# Binder changes against a Nitrospina carrier domain

The target was a carrier domain-containing protein from Nitrospina sp.

Target sequence: MSNVEIDREKIVSELIHFFQTEFPNPGIELTRTSDLPSLFLIDSLRVLTTVIHLEQQFGISLVESDINADIFQNIESLTNFVLTKLSTT

Starting binder sequence: MEEVFREAEREFGIRISPEDKAEIERNARKLHRRASDPEKFFPLFMVMLRMDAAAMAADPGVTEADRKRHRMNYMTARAFQQVIRENSN

Predicted complex (target, then binder):
């Protein structure tokens, strides 16, 4: 398993833990393809909380143009975004 | 913090329950505690809230619960602003 694949696995795991801890949704199995907008990210406070967490946990910086429906679609999209940010900083 | 709640009650024509006031203040202080740069995140939160309001205006499926959640988040943003001011003096 390559270092990128190991980093991806760690990021996925950390994000799943974050959503389950921060936005409890009992009875819902959270997977990397689960629809975040409908299940967890239902309002701006939750989105902002997530943005703050991404910056703090991964040491990345987000700007307004980064915040869009595509990156918050599911854990996989969010993980890809984090990896992209880490590779360009 | 009393001024934030008085202004919101006047603006929305509502009375804010003690439970809702406590939740708003708790979330605002949590945002401030977590954010490495609160001055960055307050304007971002306001942008997100304006986008939410526009989306709600265009969505015939918006419920009263959705409207209340938006009001709560708006009040949380204003409370966050007040916490920032308090910690700048």
């Amino acid at each position: 398993m390559s270092n990128v694949e190991i980093d991806r696995e760690k990021i996925v795991s950390e994000l799943i833990h974050f959503f389950q801890t921060e936005f409890p949704n009992p009875g819902i199995e959270l997977t990397r393809t689960s629809d975040l907008p409908s299940l967890f990210l239902i309002d701006s406070l939750r989105v902002l909380t997530t943005v703050i967490h991404l910056e703090q946990q991964f040491g990345i910086s987000l700007v307004e143009s980064d915040i869009n429906a595509d990156i918050f679609q599911n854990i996989e999209s969010l993980t890809n975004f984090v990896l992209t940010k880490l590779s360009t900083t | 913090m009393e001024e934030v709640f008085r202004e919101a009650e006047r603006e929305f024509g509502i009375r804010i329950s003690p439970e809702d006031k406590a939740e708003i203040e708790r979330n605002a202080r949590k945002l401030h505690r977590r954010a490495s740069d609160p001055e960055k995140f307050f304007p971002l939160f306001m942008v997100m809230l304006r986008m939410d309001a526009a989306a709600m205006a265009a969505d015939p499926g918006v419920t009263e619960a959705d409207r209340k959640r938006h009001r709560m988040n708006y009040m949380t943003a204003r409370a966050f602003q007040q916490v920032i001011r308090e910690n700048s003096n």

All structures and outcomes here were computed, and none has been tested by experiment.

## Helices 2 and 3 around the target's Ser44 and Leu48

Following L49V in round 1, the complex was predicted to be less stable than with the starting design. Both leucine and valine at this helix 3 position only grazed the target's Ser44, but the neighboring binder Met48 lost its backbone hydrogen bond to that serine. Valine suits helices less well and may have shifted the local backbone.

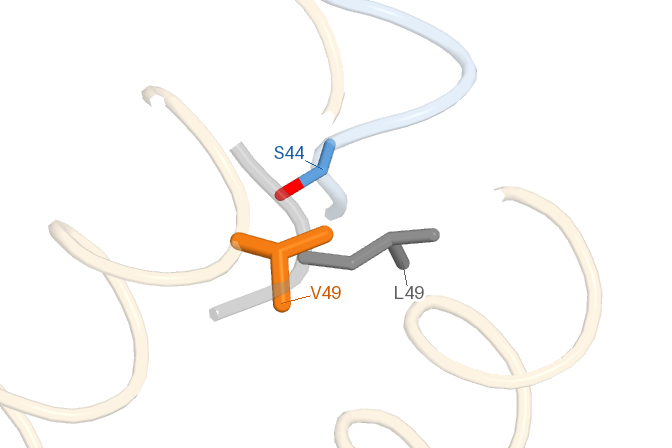
L49V beside the target's Ser44, with the old side chain gray, the new one orange and target residues blue. In every panel, a dashed line is a polar contact in that particular model; the text follows the consensus of the predictions, so the two can differ.

Carrying L31Y in round 2, the binder formed a far weaker predicted interaction than the current lead, still the starting design. Leu31, on helix 2, had rested against the target's Leu45 and Leu48. Tyrosine reached Thr49 and Ile52 and hydrogen-bonded to the threonine, but left Leu48. Binder Asn27, Leu44 and Phe45 also lost contacts, suggesting that the ring crowded the interface.

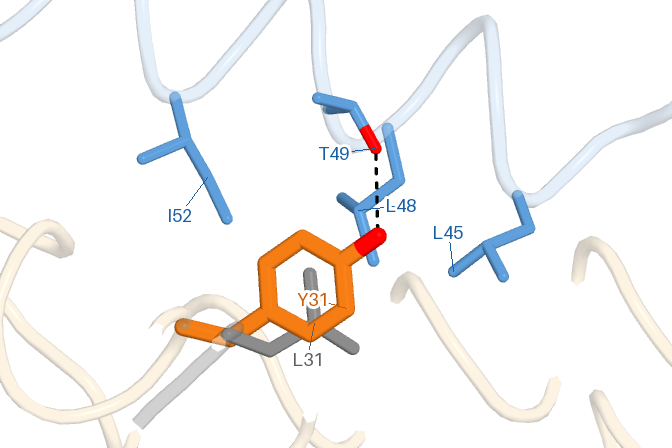
L31Y with the target's Leu45, Leu48, Thr49 and Ile52.

Round 3's R34K and L44F variant was expected to bind more weakly than the current lead. On helix 2, lysine failed to keep Arg34's salt bridge with the target's Glu22. On helix 3, phenylalanine exchanged Leu44's contact with the target's Leu48 for one with Val63. Either change could have been responsible.

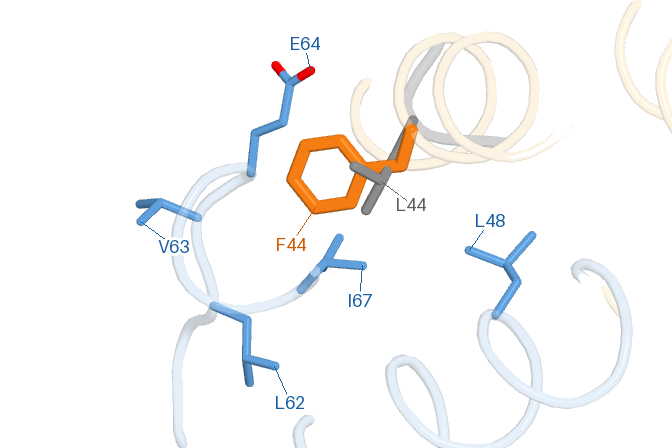
L44F with the target's Leu48, Leu62, Val63, Glu64 and Ile67.

Following F45W and M48T in round 4, the modelled complex was far less stable. Tryptophan kept the target's Leu45 and Leu48 but lost Ser44, while the short, polar threonine no longer reached Leu48. Hydrogen bonds from binder positions 48 and 52 to Ser44 disappeared too. The pair probably fitted this largely hydrophobic patch poorly, though their effects could not be separated.

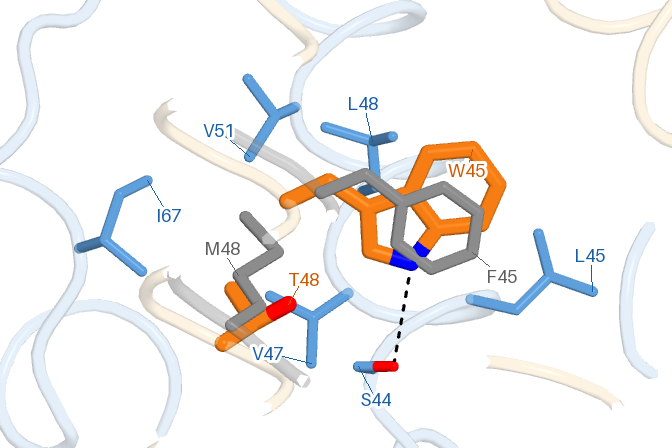
F45W and M48T with the target's Ser44, Leu45, Val47, Leu48, Val51 and Ile67.

Carrying M48I in round 5, the binder formed a stronger predicted interaction and became the current lead. Isoleucine retained methionine's contacts with the target's Val47, Leu48 and Ile67, and packed against Ser44 in place of the backbone hydrogen bond. Binder Leu49 and Met51 gained packing, although Asp52 lost its hydrogen bond to Ser44. A less flexible hydrophobic side chain may have seated helix 3 more snugly.

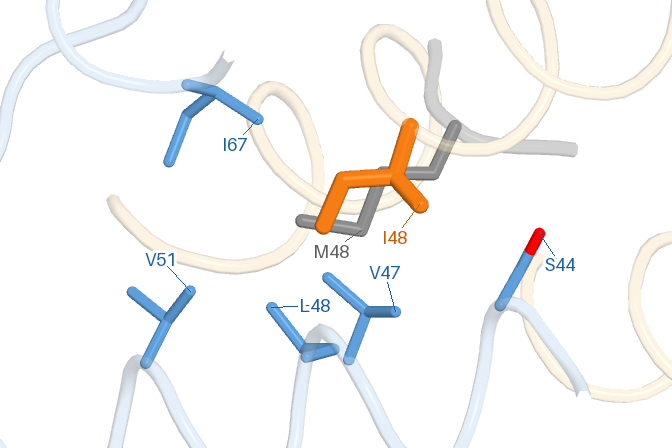
M48I with the target's Ser44, Val47, Leu48, Val51 and Ile67.

## Helix 2, the adjoining loop and position 52

Round 6's K21R variant was expected to bind on par with the current lead and was not kept. Neither side chain at this helix 2 position made lasting contact with the target, and the positive charge was preserved.

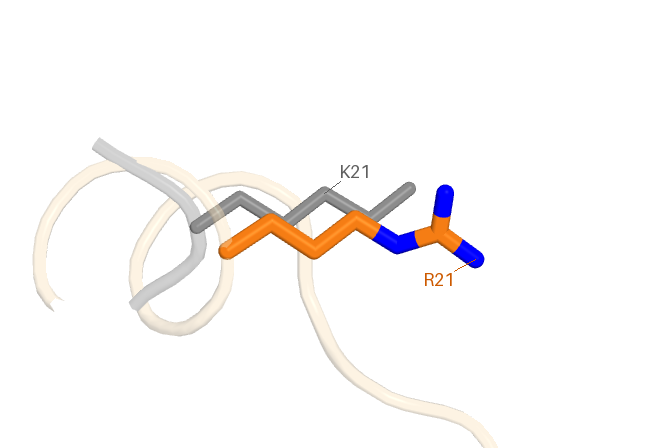
K21R, with no target residue near enough to be drawn.

Following R34L in round 7, the complex was predicted to be about equally stable, so arginine stayed. Leucine kept a backbone hydrogen bond involving the target's Gln56, but the salt bridges from binder Arg34 and Lys30 to the target's Glu22 both vanished. They apparently contributed little, as is common where water competes for charged groups.

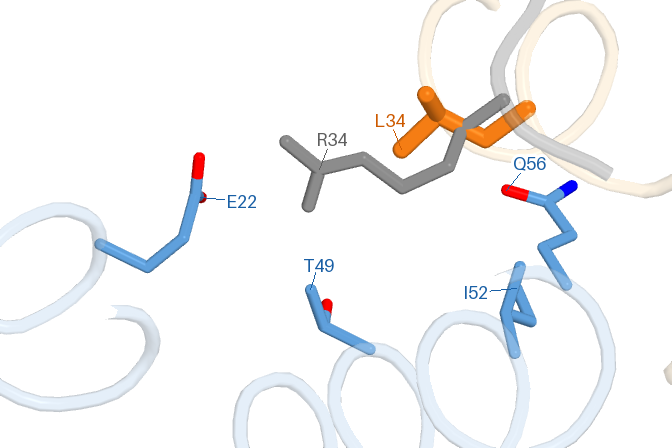
R34L with the target's Glu22, Thr49, Ile52 and Gln56.

Carrying S36K and D52F in round 8, the binder formed a stronger modelled interaction, and both changes entered the current lead. In the loop, Ser36 had only brushed the target's Gln56, whereas lysine lay against it and made a backbone hydrogen bond. On helix 3, Asp52 had scarcely met the target's Ser44, whereas phenylalanine covered Ile42, Asp43, Ser44 and Val47. Burying that surface and removing a negative charge near Asp43 could both have helped, but neither change was tested alone.

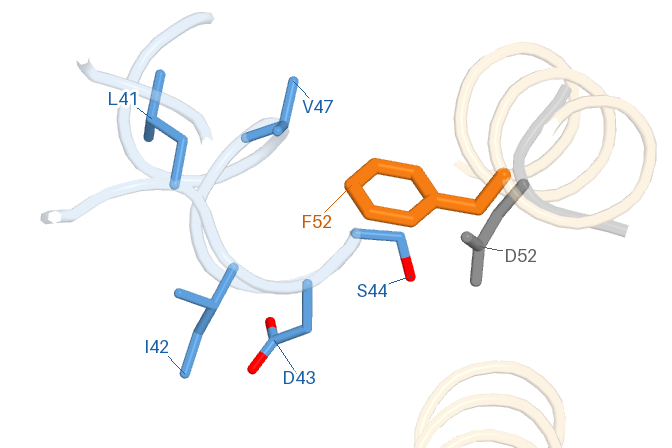
D52F with the target's Leu41, Ile42, Asp43, Ser44 and Val47.

Round 9's L31A variant was expected to bind about as well as the current lead and was set aside. Alanine gave up leucine's packing on the target's Leu45 and Leu48, leaving only glancing contact with Leu48 and Ile52. Together with round 2, this suggested that extra bulk here cost more than empty space.

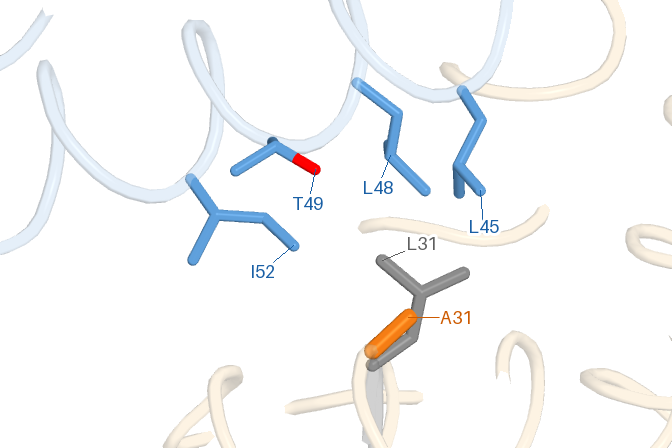
L31A with the target's Leu45, Leu48, Thr49 and Ile52.

## Helices 3 and 4 and their neighbors

Following V47Y in round 10, the complex was predicted to be more stable, making this the current lead. Valine, on helix 3, had touched the target's Glu64 and Ile67, while tyrosine touched only Glu64. A broad ring might cover the glutamate's aliphatic stem better, but the contacts did not explain the gain.

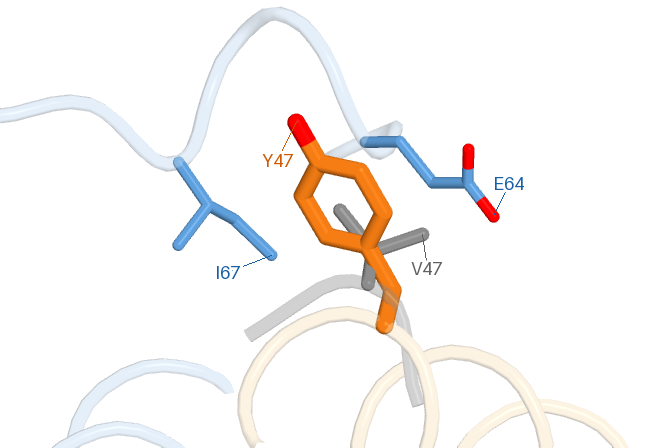
V47Y with the target's Glu64 and Ile67.

Carrying F52P in round 11, the binder formed a weaker predicted interaction than the current lead. Proline lost all of phenylalanine's packing from the target's Ile42 to Val47, and binder Asn73 lost its hydrogen bonds to Asp43 and Ser44. This supported a role for the ring, although proline could also have distorted helix 3.

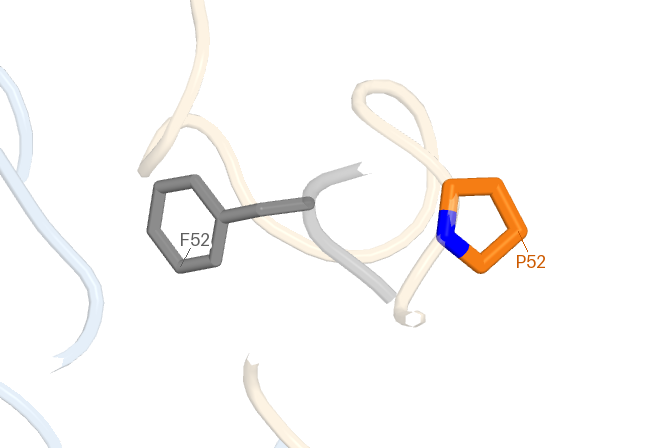
F52P, with the old binder laid onto the new pose and no target residue near enough to be drawn.

Round 12's R34V and L49V variant was expected to bind on par with the current lead and was not adopted. Val34 lost arginine's salt bridge to the target's Glu22 and its packing on Thr49 and Ile52, while Val49 drew away from Ser44. L49V had hurt in round 1, so its cost seemed to depend on its surroundings, which now included Ile48 and Phe52.

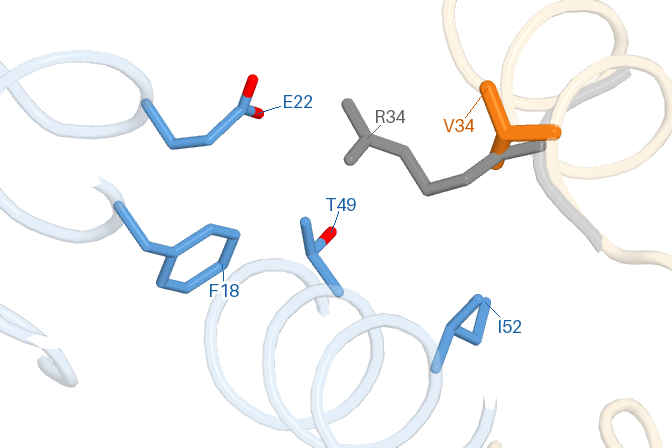
R34V with the target's Phe18, Glu22, Thr49 and Ile52.

Following F41V in round 13, the modelled complex was about equally stable, and phenylalanine stayed. At this helix 3 position, valine still met the target's Leu48 and Ile52 but no longer reached Val51 or Glu55. New packing by binder Leu44 on the target's Val63 and Ile67 may have compensated.

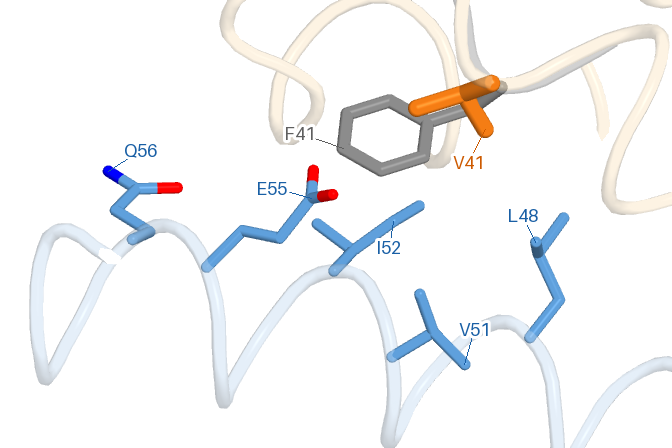
F41V with the target's Leu48, Val51, Ile52, Glu55 and Gln56.

Carrying N73D in round 14, the binder formed a predicted interaction that roughly matched the current lead's, and the change was dropped. Asn73, on helix 4, had hydrogen-bonded to the target's Asp43 and Ser44. Aspartate bonded to the backbone of Ser44 and Leu45 but brought its negative charge close to Asp43, so attraction and repulsion may have cancelled.

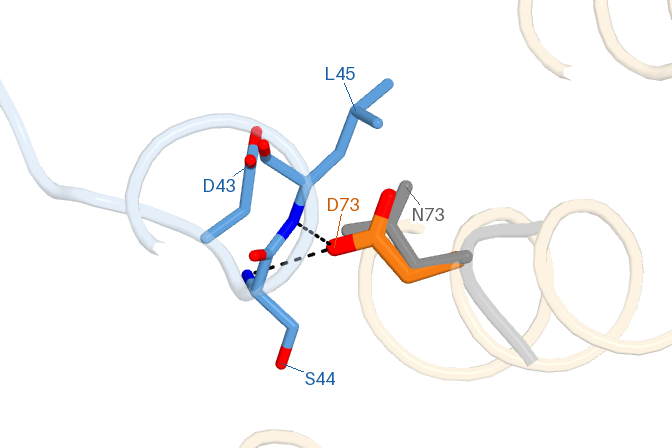
N73D with the target's Asp43, Ser44 and Leu45.

## Side chains facing the target's Leu45 and Glu64

Round 15's L31F variant was expected to bind far more weakly than the current lead. Phenylalanine kept the target's Leu45 and Leu48 and added Thr49 and Ile52, yet binder Asn27, Arg34 and Lys36 each lost contact with a partner. Since this ring lacks tyrosine's hydroxyl, bulk was the likely problem with both.

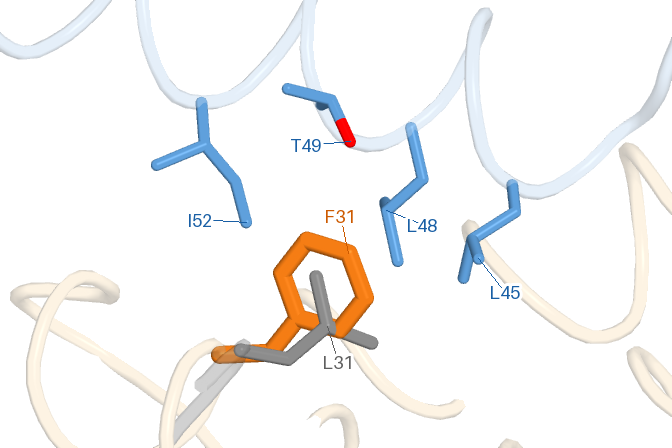
L31F with the target's Leu45, Leu48, Thr49 and Ile52.

Following F45A and Y47R in round 16, the complex was predicted to be far less stable. Alanine kept only the target's Leu48, losing Ser44 and Leu45. Arginine touched Ile67 instead of Glu64, and it was binder Arg50 that formed a salt bridge with that glutamate. The new charge pair apparently could not replace the lost aromatic packing, though each change's share was unresolved.

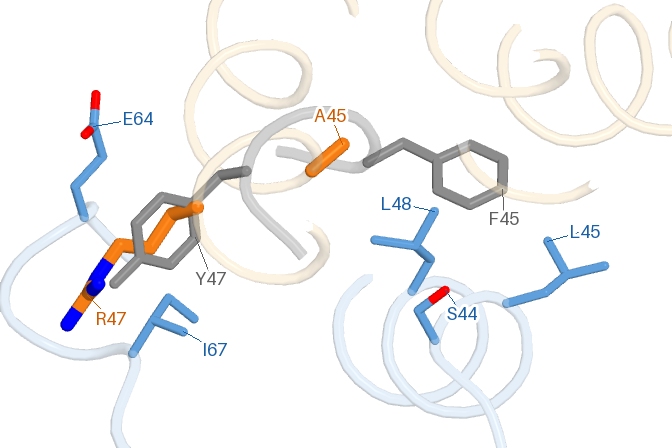
F45A and Y47R with the target's Ser44, Leu45, Leu48, Glu64 and Ile67.

## The whole interface

The best design overall came from round 10 and carried S36K, V47Y, M48I and D52F. It was predicted to bind far better than the starting design, with a confidently modelled interface.

Final binder sequence: MEEVFREAEREFGIRISPEDKAEIERNARKLHRRAKDPEKFFPLFMYILRMFAAAMAADPGVTEADRKRHRMNYMTARAFQQVIRENSN

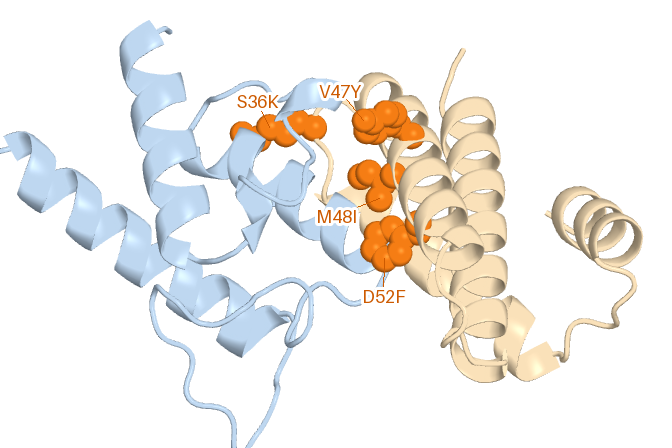
The final complex, with the target pale blue, the binder pale orange and side chains differing from the start as orange spheres.

The predictions favored hydrophobic packing from binder helix 3 across the target's Ile42, Ser44, Leu45, Val47, Leu48 and Ile67. That meant isoleucine at binder position 48, phenylalanine at 52 and probably at 45, whose replacements fared badly but were never tested alone. Tyrosine was favored at 47, against the target's Glu64, while position 41 accepted either phenylalanine or valine.

At the edges, binder Lys36 against the target's Gln56 arrived as part of a favorable pair, and Lys40 held a salt bridge to the target's Glu55 in both the starting and final designs. Binder position 34 did not need its charge, and 73 took either asparagine or aspartate.

The predictions argued against aromatic rings at binder position 31, where leucine or alanine sufficed, and against proline at 52. They also gave reason for caution with valine at 49, threonine at 48, phenylalanine at 44 and arginine at 47, the last three tested only in pairs. Overall, they favored nonpolar side chains sized to their site over additional hydrogen bonds or salt bridges.